Design review of a minibinder against a Rhodovulum uracil DNA glycosylase superfamily protein

The target is a uracil DNA glycosylase superfamily protein from Rhodovulum.

Target sequence: MTTALSDAPRVIPRIAPYHSGPYRLGAILQDPGTIHGSGCNAQKTGEIGVLNGDPTANLCRQALEANGIPLSAYLPMNAIPWYDAPASRPARLLKQGAAHNRRLILEAGVDLVLLLGRQAWTSARYLDLPDRIEIRRLPHPGRLGLVNYRENGTILGASEARKRLIAGFALR

Starting minibinder sequence: MKTPEEEFDELFDSLDDMSNSQAKKEGREFKKKNPDFKFDKKAALASAKEMLAKGDSDNFDPESKELLKKMDKFLNALE

Predicted structure:
Amino acid sequence: MTTALSDAPRVIPRIAPYHSGPYRLGAILQDPGTIHGSGCNAQKTGEIGVLNGDPTANLCRQALEANGIPLSAYLPMNAIPWYDAPASRPARLLKQGAAHNRRLILEAGVDLVLLLGRQAWTSARYLDLPDRIEIRRLPHPGRLGLVNYRENGTILGASEARKRLIAGFALR
Amino acid sequence: MKTPEEEFDELFDSLDDMSNSQAKKEGREFKKKNPDFKFDKKAALASAKEMLAKGDSDNFDPESKELLKKMDKFLNALE
């Protein structure tokens, strides 16, 4: 086997260079993917960014465009920042991801953080962000996330979920 | 410890990675664990069909039809 598991480095995809700052908002999704490839396209490119070509990235790009937000102003993140997170998502792992993302958020100087989908919403209890930073809970931008999006237990419908998501990117 | 709603959303989000038989199995197992869980299958399938019918180049591909089959297998197993 390789080095001891407690010492193995975690692999975190790079933020794509077109998300260069100065940042105005950040978004937290789920994770960069597994060997099964179910998340954003970061597993294949080694980068997270809205030009990765997958439907999740494409809708985030559309939301930025609809709100007049340049790509440089957007900070993409995942609730579990590194590859190959266990499916169970124990609280300790979510806390570690939140600590990592908290540092990014504070260093970036954003005043708005979007939580995209229920796994990202769960991370909110560990982020411990200053009150000046607004947090918005929004649908996950993937097709299954839009279809599955519920308010008060009621399926909203993908068209309405998409509208909620796009409107949620507004800087004010 | 995950709530049934958290577990459901994780399974639903994972349907892309499943075969039709895996989706059916996961639906049966979720129902067995969570017999009182309610989910509006008709509303979800209608929403998915609407999204596919509107198909812009960003959201349409041949795999989208297979995704509907996986959703159908998973959701039918919950009933």

Every structure and binding effect described here is a computational prediction rather than a measurement.

Round 1 makes the edit F12D in the starting design, and the variant is predicted to bind far more weakly. F12 sits in the binder's first helix, with its ring against the target's L144, V147 and N148. With aspartate there, no reliable model of the complex emerges. The likely reason is that a short, charged side chain cannot cover this largely nonpolar patch and would have to shed water to sit against it.

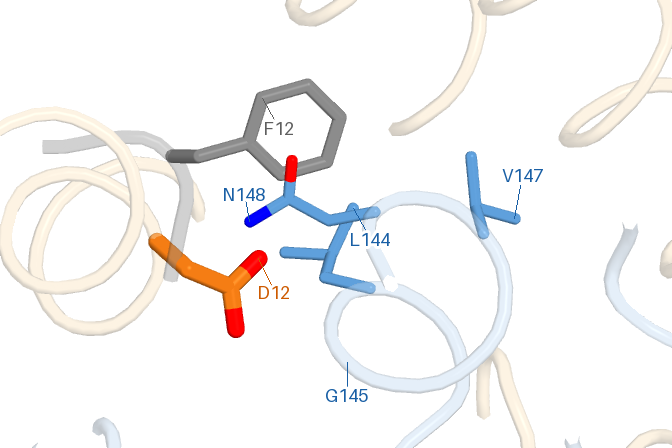
F12D is overlaid on the earlier pose near the target's L144, G145, V147 and N148, with the old side chain in gray, the new one in orange and target residues in blue. These views use one predicted model apiece and draw its polar contacts as dashes; a bond that most other predictions lack is treated as absent in the text.

Round 2 pairs E5L with D9A, both in the first helix, and ranks far lower than the starting design. E5 and D9 each form salt bridges with the target's R118 and R150, and D9 also hydrogen bonds to its N148. Leucine and alanine can do none of this, and the variant has no dependable placement on the target. Those arginines probably need acidic partners, though the round cannot say which edit costs more.

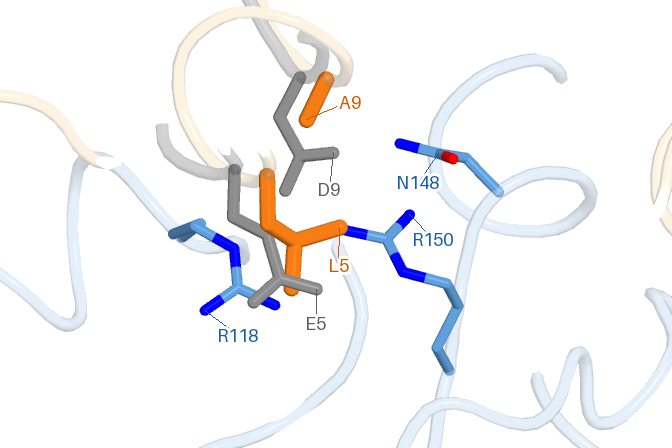
E5L and D9A are superimposed on the earlier pose beside the target's R118, N148 and R150.

Round 3 tries F39S, which is computed to be strongly unfavorable. F39 lies in a binder loop and rests against the target's R150 and I155, a natural place for an aromatic ring between a flat guanidinium group and a branched hydrocarbon. The serine variant cannot be positioned with confidence. Losing the ring may remove useful packing, loosen the binder's own fold, or both.

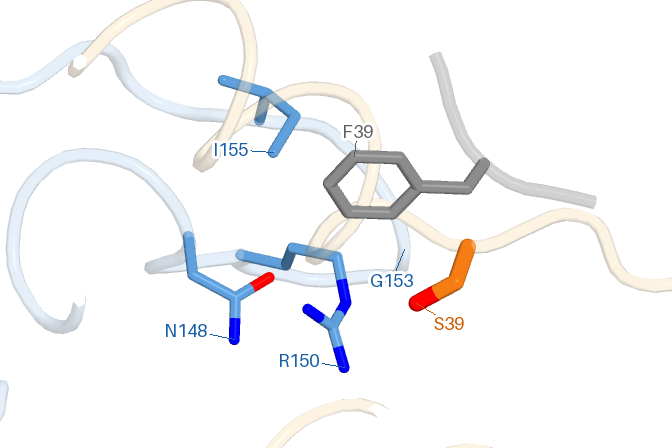
F39S is shown on the earlier pose with the target's N148, R150, G153 and I155.

In round 4, L67A is predicted to bind more tightly and replaces the starting design as the current lead. The leucine, in the binder's fourth helix, touches the target's L144, whereas the smaller alanine touches both L144 and R143. Elsewhere, the binder's E10 gains packing on the target's R118, and its D13 reaches the R118 backbone and H140. A hydrogen bond from binder K2 to the backbone of target S88 goes, as does the contact of binder D58 with target N58. Trimming the side chain may let the binder settle closer against the target's short helix.

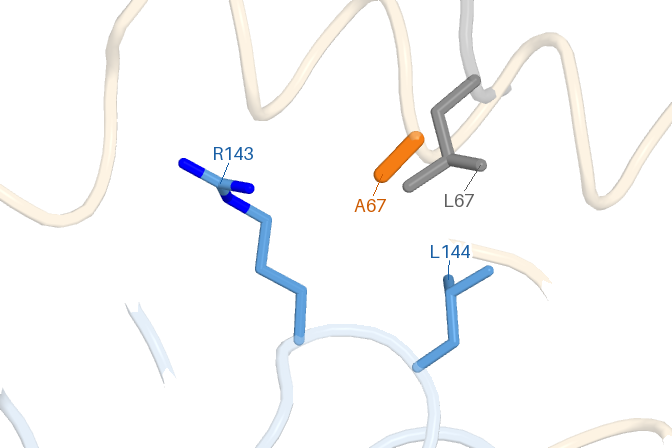
L67A is seen next to the target's R143 and L144.

Round 5 adds E10I, and the result ranks higher, so it becomes the current lead. In the first helix, E10 lies against the target's R118 and Q119 and hydrogen bonds to its T122. Isoleucine gives up that bond but keeps both packing contacts, and the binder's E6 now leans on T122. Arginine and glutamine have nonpolar stems beneath their polar tips, and a hydrocarbon side chain plausibly covers those stems better than a carboxylate does.

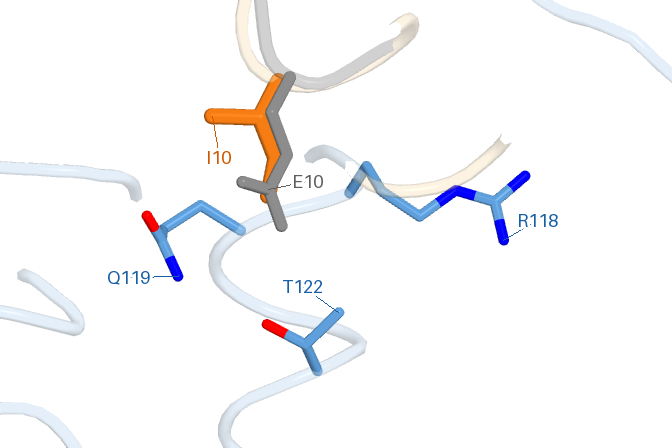
E10I is drawn with the target's R118, Q119 and T122.

Round 6 combines D40S and M71K and is predicted to be severely damaging. In the current lead, the loop residue D40 only grazes the target's I155, while M71, in the fourth helix, packs against its L144. The variant yields no trustworthy complex. Putting a charged lysine beside a leucine is a reasonable suspect, but serine could also disturb the binder's loop, and neither edit is tested alone.

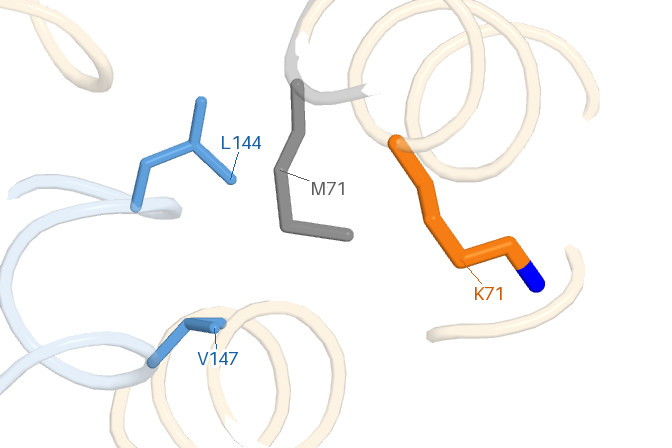
M71K is placed on the earlier pose beside the target's L144 and V147.

With D16L in round 7, the design ranks far below the current lead. D16, in the first helix, forms a salt bridge with the target's R143. Leucine has no charge to offer, and the model no longer settles on a convincing binding mode. This suggests that the position needs to pair with the arginine's charged tip, and that nonpolar bulk is no substitute.

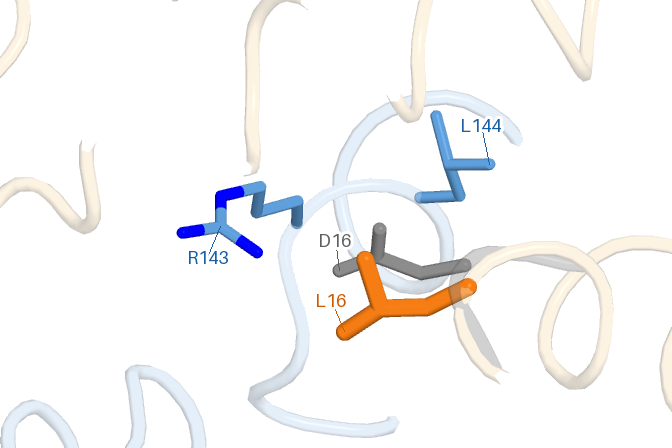
D16L is overlaid on the earlier pose near the target's R143 and L144.

Round 8 introduces A44Y, which is predicted to be tolerated, with essentially no change in rank, and is not carried forward. A44, in the third helix, only brushes the target's V147 and I155. Tyrosine reaches further, hydrogen bonding to N148 and R150 and packing on N148 and I155. The binder's D13 and D56 also gain polar contacts with the target's N148 and R162, respectively. However, binder F39 loses touch with target I155, and binder A48 with target V147, so the gains and losses may simply cancel.

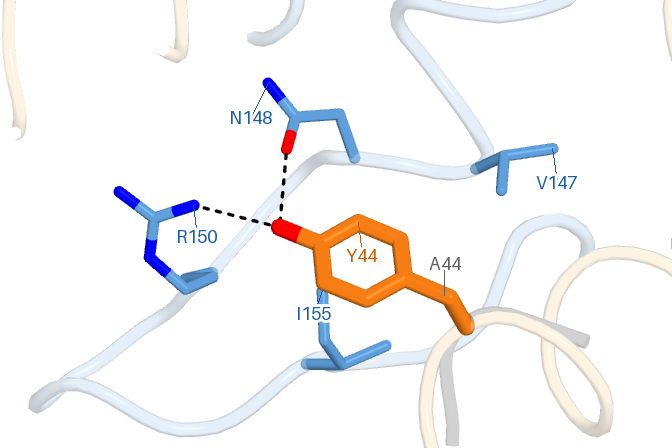
A44Y is shown among the target's V147, N148, R150 and I155.

Round 9 makes the edit F12S, and the variant is predicted to bind more weakly. Serine keeps the phenylalanine's contact with the target's N148 but leaves L144 and V147. The binder's E5 and D16 pick up hydrogen bonds involving backbone atoms. Meanwhile, salt bridges from binder E5 and E6 to target R150 and R125 disappear, along with the hydrogen bond from binder D9 to N148. Together with round 1, this points to a need for nonpolar bulk at position 12. A small neutral residue seems less disruptive than an acid, although the two are tested in different backgrounds.

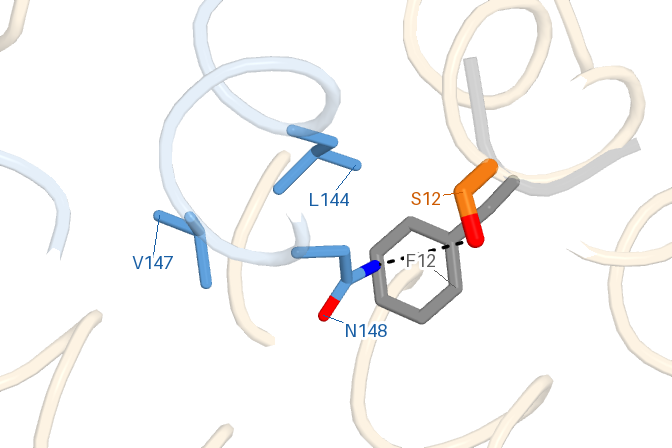
F12S is pictured against the target's L144, V147 and N148.

L68E, in round 10, ranks about level with the current lead, which stays in place. L68 is in the fourth helix and makes only marginal contact with the target's L144, and glutamate makes no consistent contact at all. The position appears to contribute little to the modelled interface, so even a new charge passes without much effect.

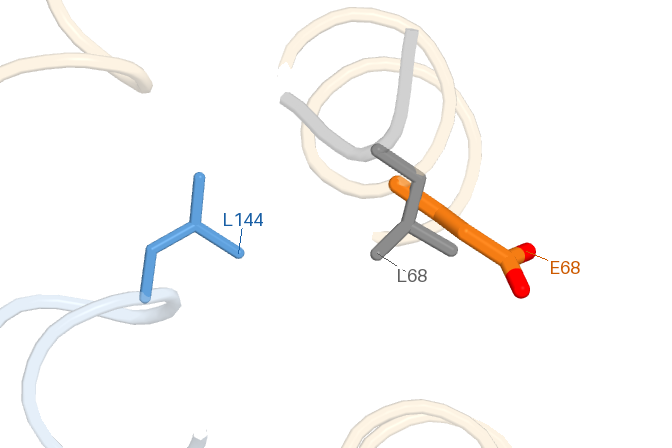
L68E is drawn near the target's L144.

Round 11 brings together E6L and F12E, a pair computed to be highly unfavorable. The binder's E6 packs on the target's R118 and T122 and forms a salt bridge with R125, while F12 covers L144, V147 and N148. No well-defined complex is found for the variant. An acid at position 12 echoes round 1 and could be enough to explain this, so the round says little about E6L by itself.

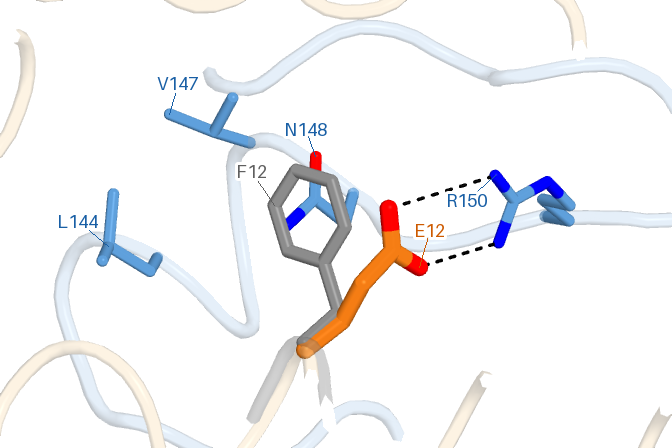
F12E is shown with the target's L144, V147, N148 and R150.

Round 12 tests D16E with A44T. The pair is predicted to be advantageous, and both edits pass into the current lead. Glutamate keeps the aspartate's salt bridge to the target's R143 and, being one carbon longer, also packs along that arginine. Threonine, like the alanine before it, only skims the target's V147 and I155. The binder's S64 gains a hydrogen bond to R143, while its F12 loses contact with V147 and its F39 with I155. A closer fit around R143 is a plausible explanation, but the benefit cannot be assigned to either edit alone.

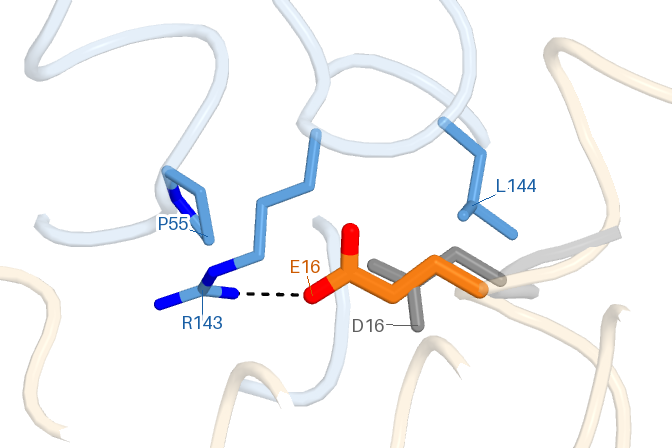
D16E is seen beside the target's P55, R143 and L144.

In round 13, S47Y ranks much lower than the current lead. S47, in the third helix, packs on the target's V147 and hydrogen bonds to the backbone of V147 and A158. Tyrosine keeps the packing but loses both bonds, and the binder shifts on the target. Its D13 and E16 find new contacts, but its E5 comes away from the target's R150 and its E6 stops packing on R118. A short hydroxyl side chain can bond to backbone at close range, where a large ring probably forces the binder to move.

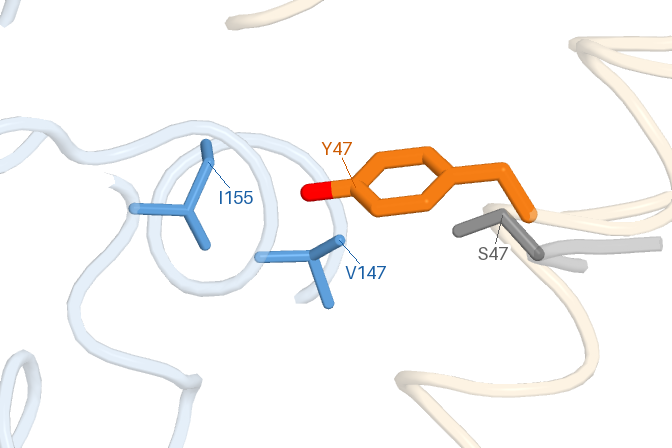
S47Y is shown with the target's V147 and I155, with the old binder superimposed on the new pose.

Round 14 makes the edit M51W, for which weaker binding is predicted. M51, also in the third helix, lies against the target's R143 and V147. Tryptophan keeps V147 and reaches L146 and A158 but leaves R143, and the neighboring binder residue E50 loses its hydrogen bond to the backbone of target S159. A flexible methionine may fit this surface better than a broad, rigid ring.

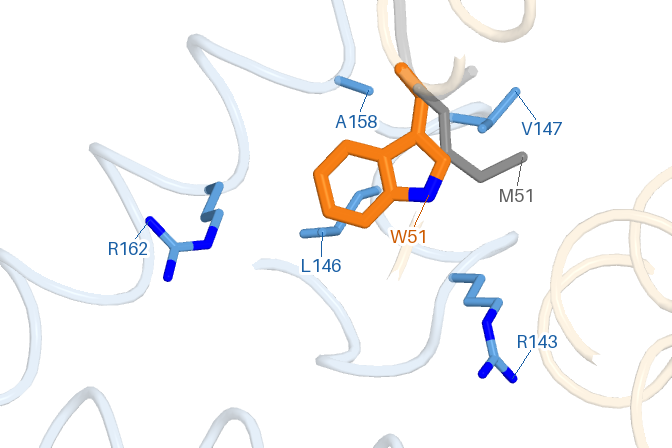
M51W is drawn among the target's R143, L146, V147, A158 and R162.

Round 15 tries N59G, which is computed to be roughly neutral and is not kept. N59 sits in a binder loop with only a glancing contact to the target's R143, and glycine has no lasting contact with the target. There appears to be little to lose by removing this side chain.

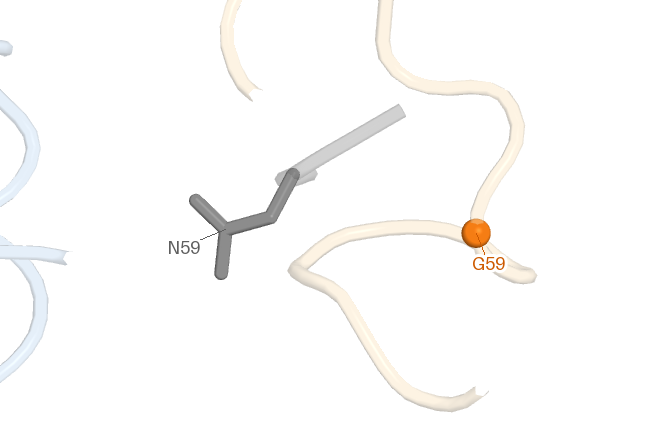
N59G is shown with the old binder overlaid on the new pose and no target residue near enough to draw.

A67I, in round 16, is predicted to bind much more weakly than the current lead. Here the alanine packs on the target's L144, and isoleucine touches both L144 and R143. The binder's F12, E16 and E50 gain contacts too. However, binder D13 leaves target H140, binder S64 loses its hydrogen bond to R143, and binder M71 comes off L144. Since alanine also outranks leucine, the likeliest reading is that position 67 has little room, and a larger side chain displaces its neighbors' contacts.

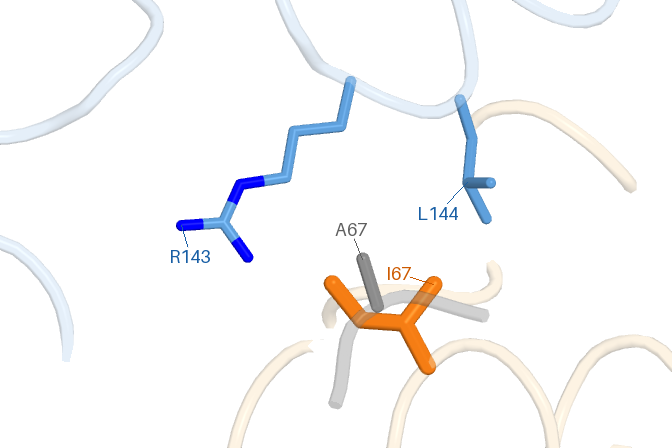
A67I is pictured next to the target's R143 and L144.

Round 17 makes the edit D58E, which leaves the ranking about where it is and is not adopted. The binder's D58, in a loop, scarcely reaches the target's Q62, and the longer glutamate holds no stable contact. The edit keeps the charge at a peripheral position, which fits the lack of effect.

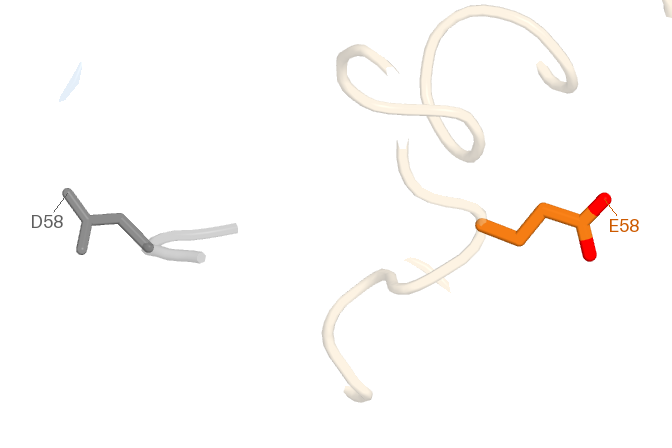
D58E is shown with the old binder superimposed on the new pose and no target residue within drawing range.

The best design overall is the one from round 12, carrying E10I, D16E, A44T and L67A. It ranks far higher than the starting design, and its interface is predicted with confidence.

Final minibinder sequence: MKTPEEEFDILFDSLEDMSNSQAKKEGREFKKKNPDFKFDKKATLASAKEMLAKGDSDNFDPESKEALKKMDKFLNALE

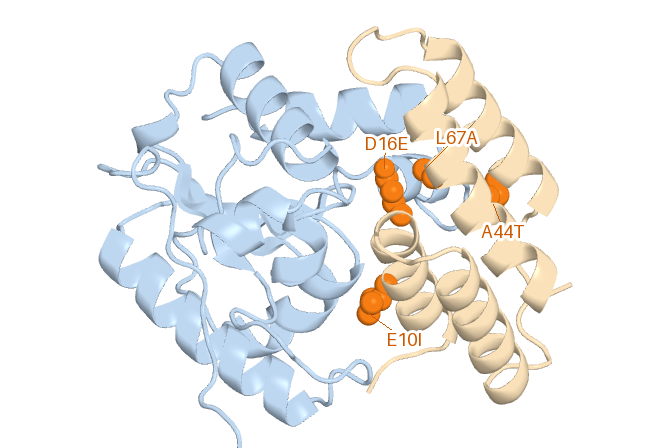
The whole final complex is shown with the target in pale blue, the binder in pale orange and the side chains that differ from the start as orange spheres.

The predictions favor a binder that covers the target's nonpolar patch at L144 and V147 and meets the surrounding arginines with acids. In the first helix, that means a large nonpolar residue like F12 over L144 and N148, and an acid at position 16 for R143. The binder's E5 and D9, tested only together, pair with the target's R150 and R118, while its E6 pairs with R125. Position 10 does better with isoleucine than glutamate against the stems of the target's R118 and Q119.

Elsewhere on the binder, the models favor a close fit: a small hydroxyl at 47 for the target's backbone at V147 and A158, methionine over tryptophan at 51, and alanine at 67 against L144. F39 is worth keeping, and M71 probably is too, though it is never edited alone. Positions 44, 58, 59 and 68 accept the edits tried there. The predictions argue against polar or charged residues at 12, a small polar residue at 39, stripping the acids from 16 or from 5 and 9 together, and extra bulk at 47, 51 or 67, even where that bulk makes new contacts.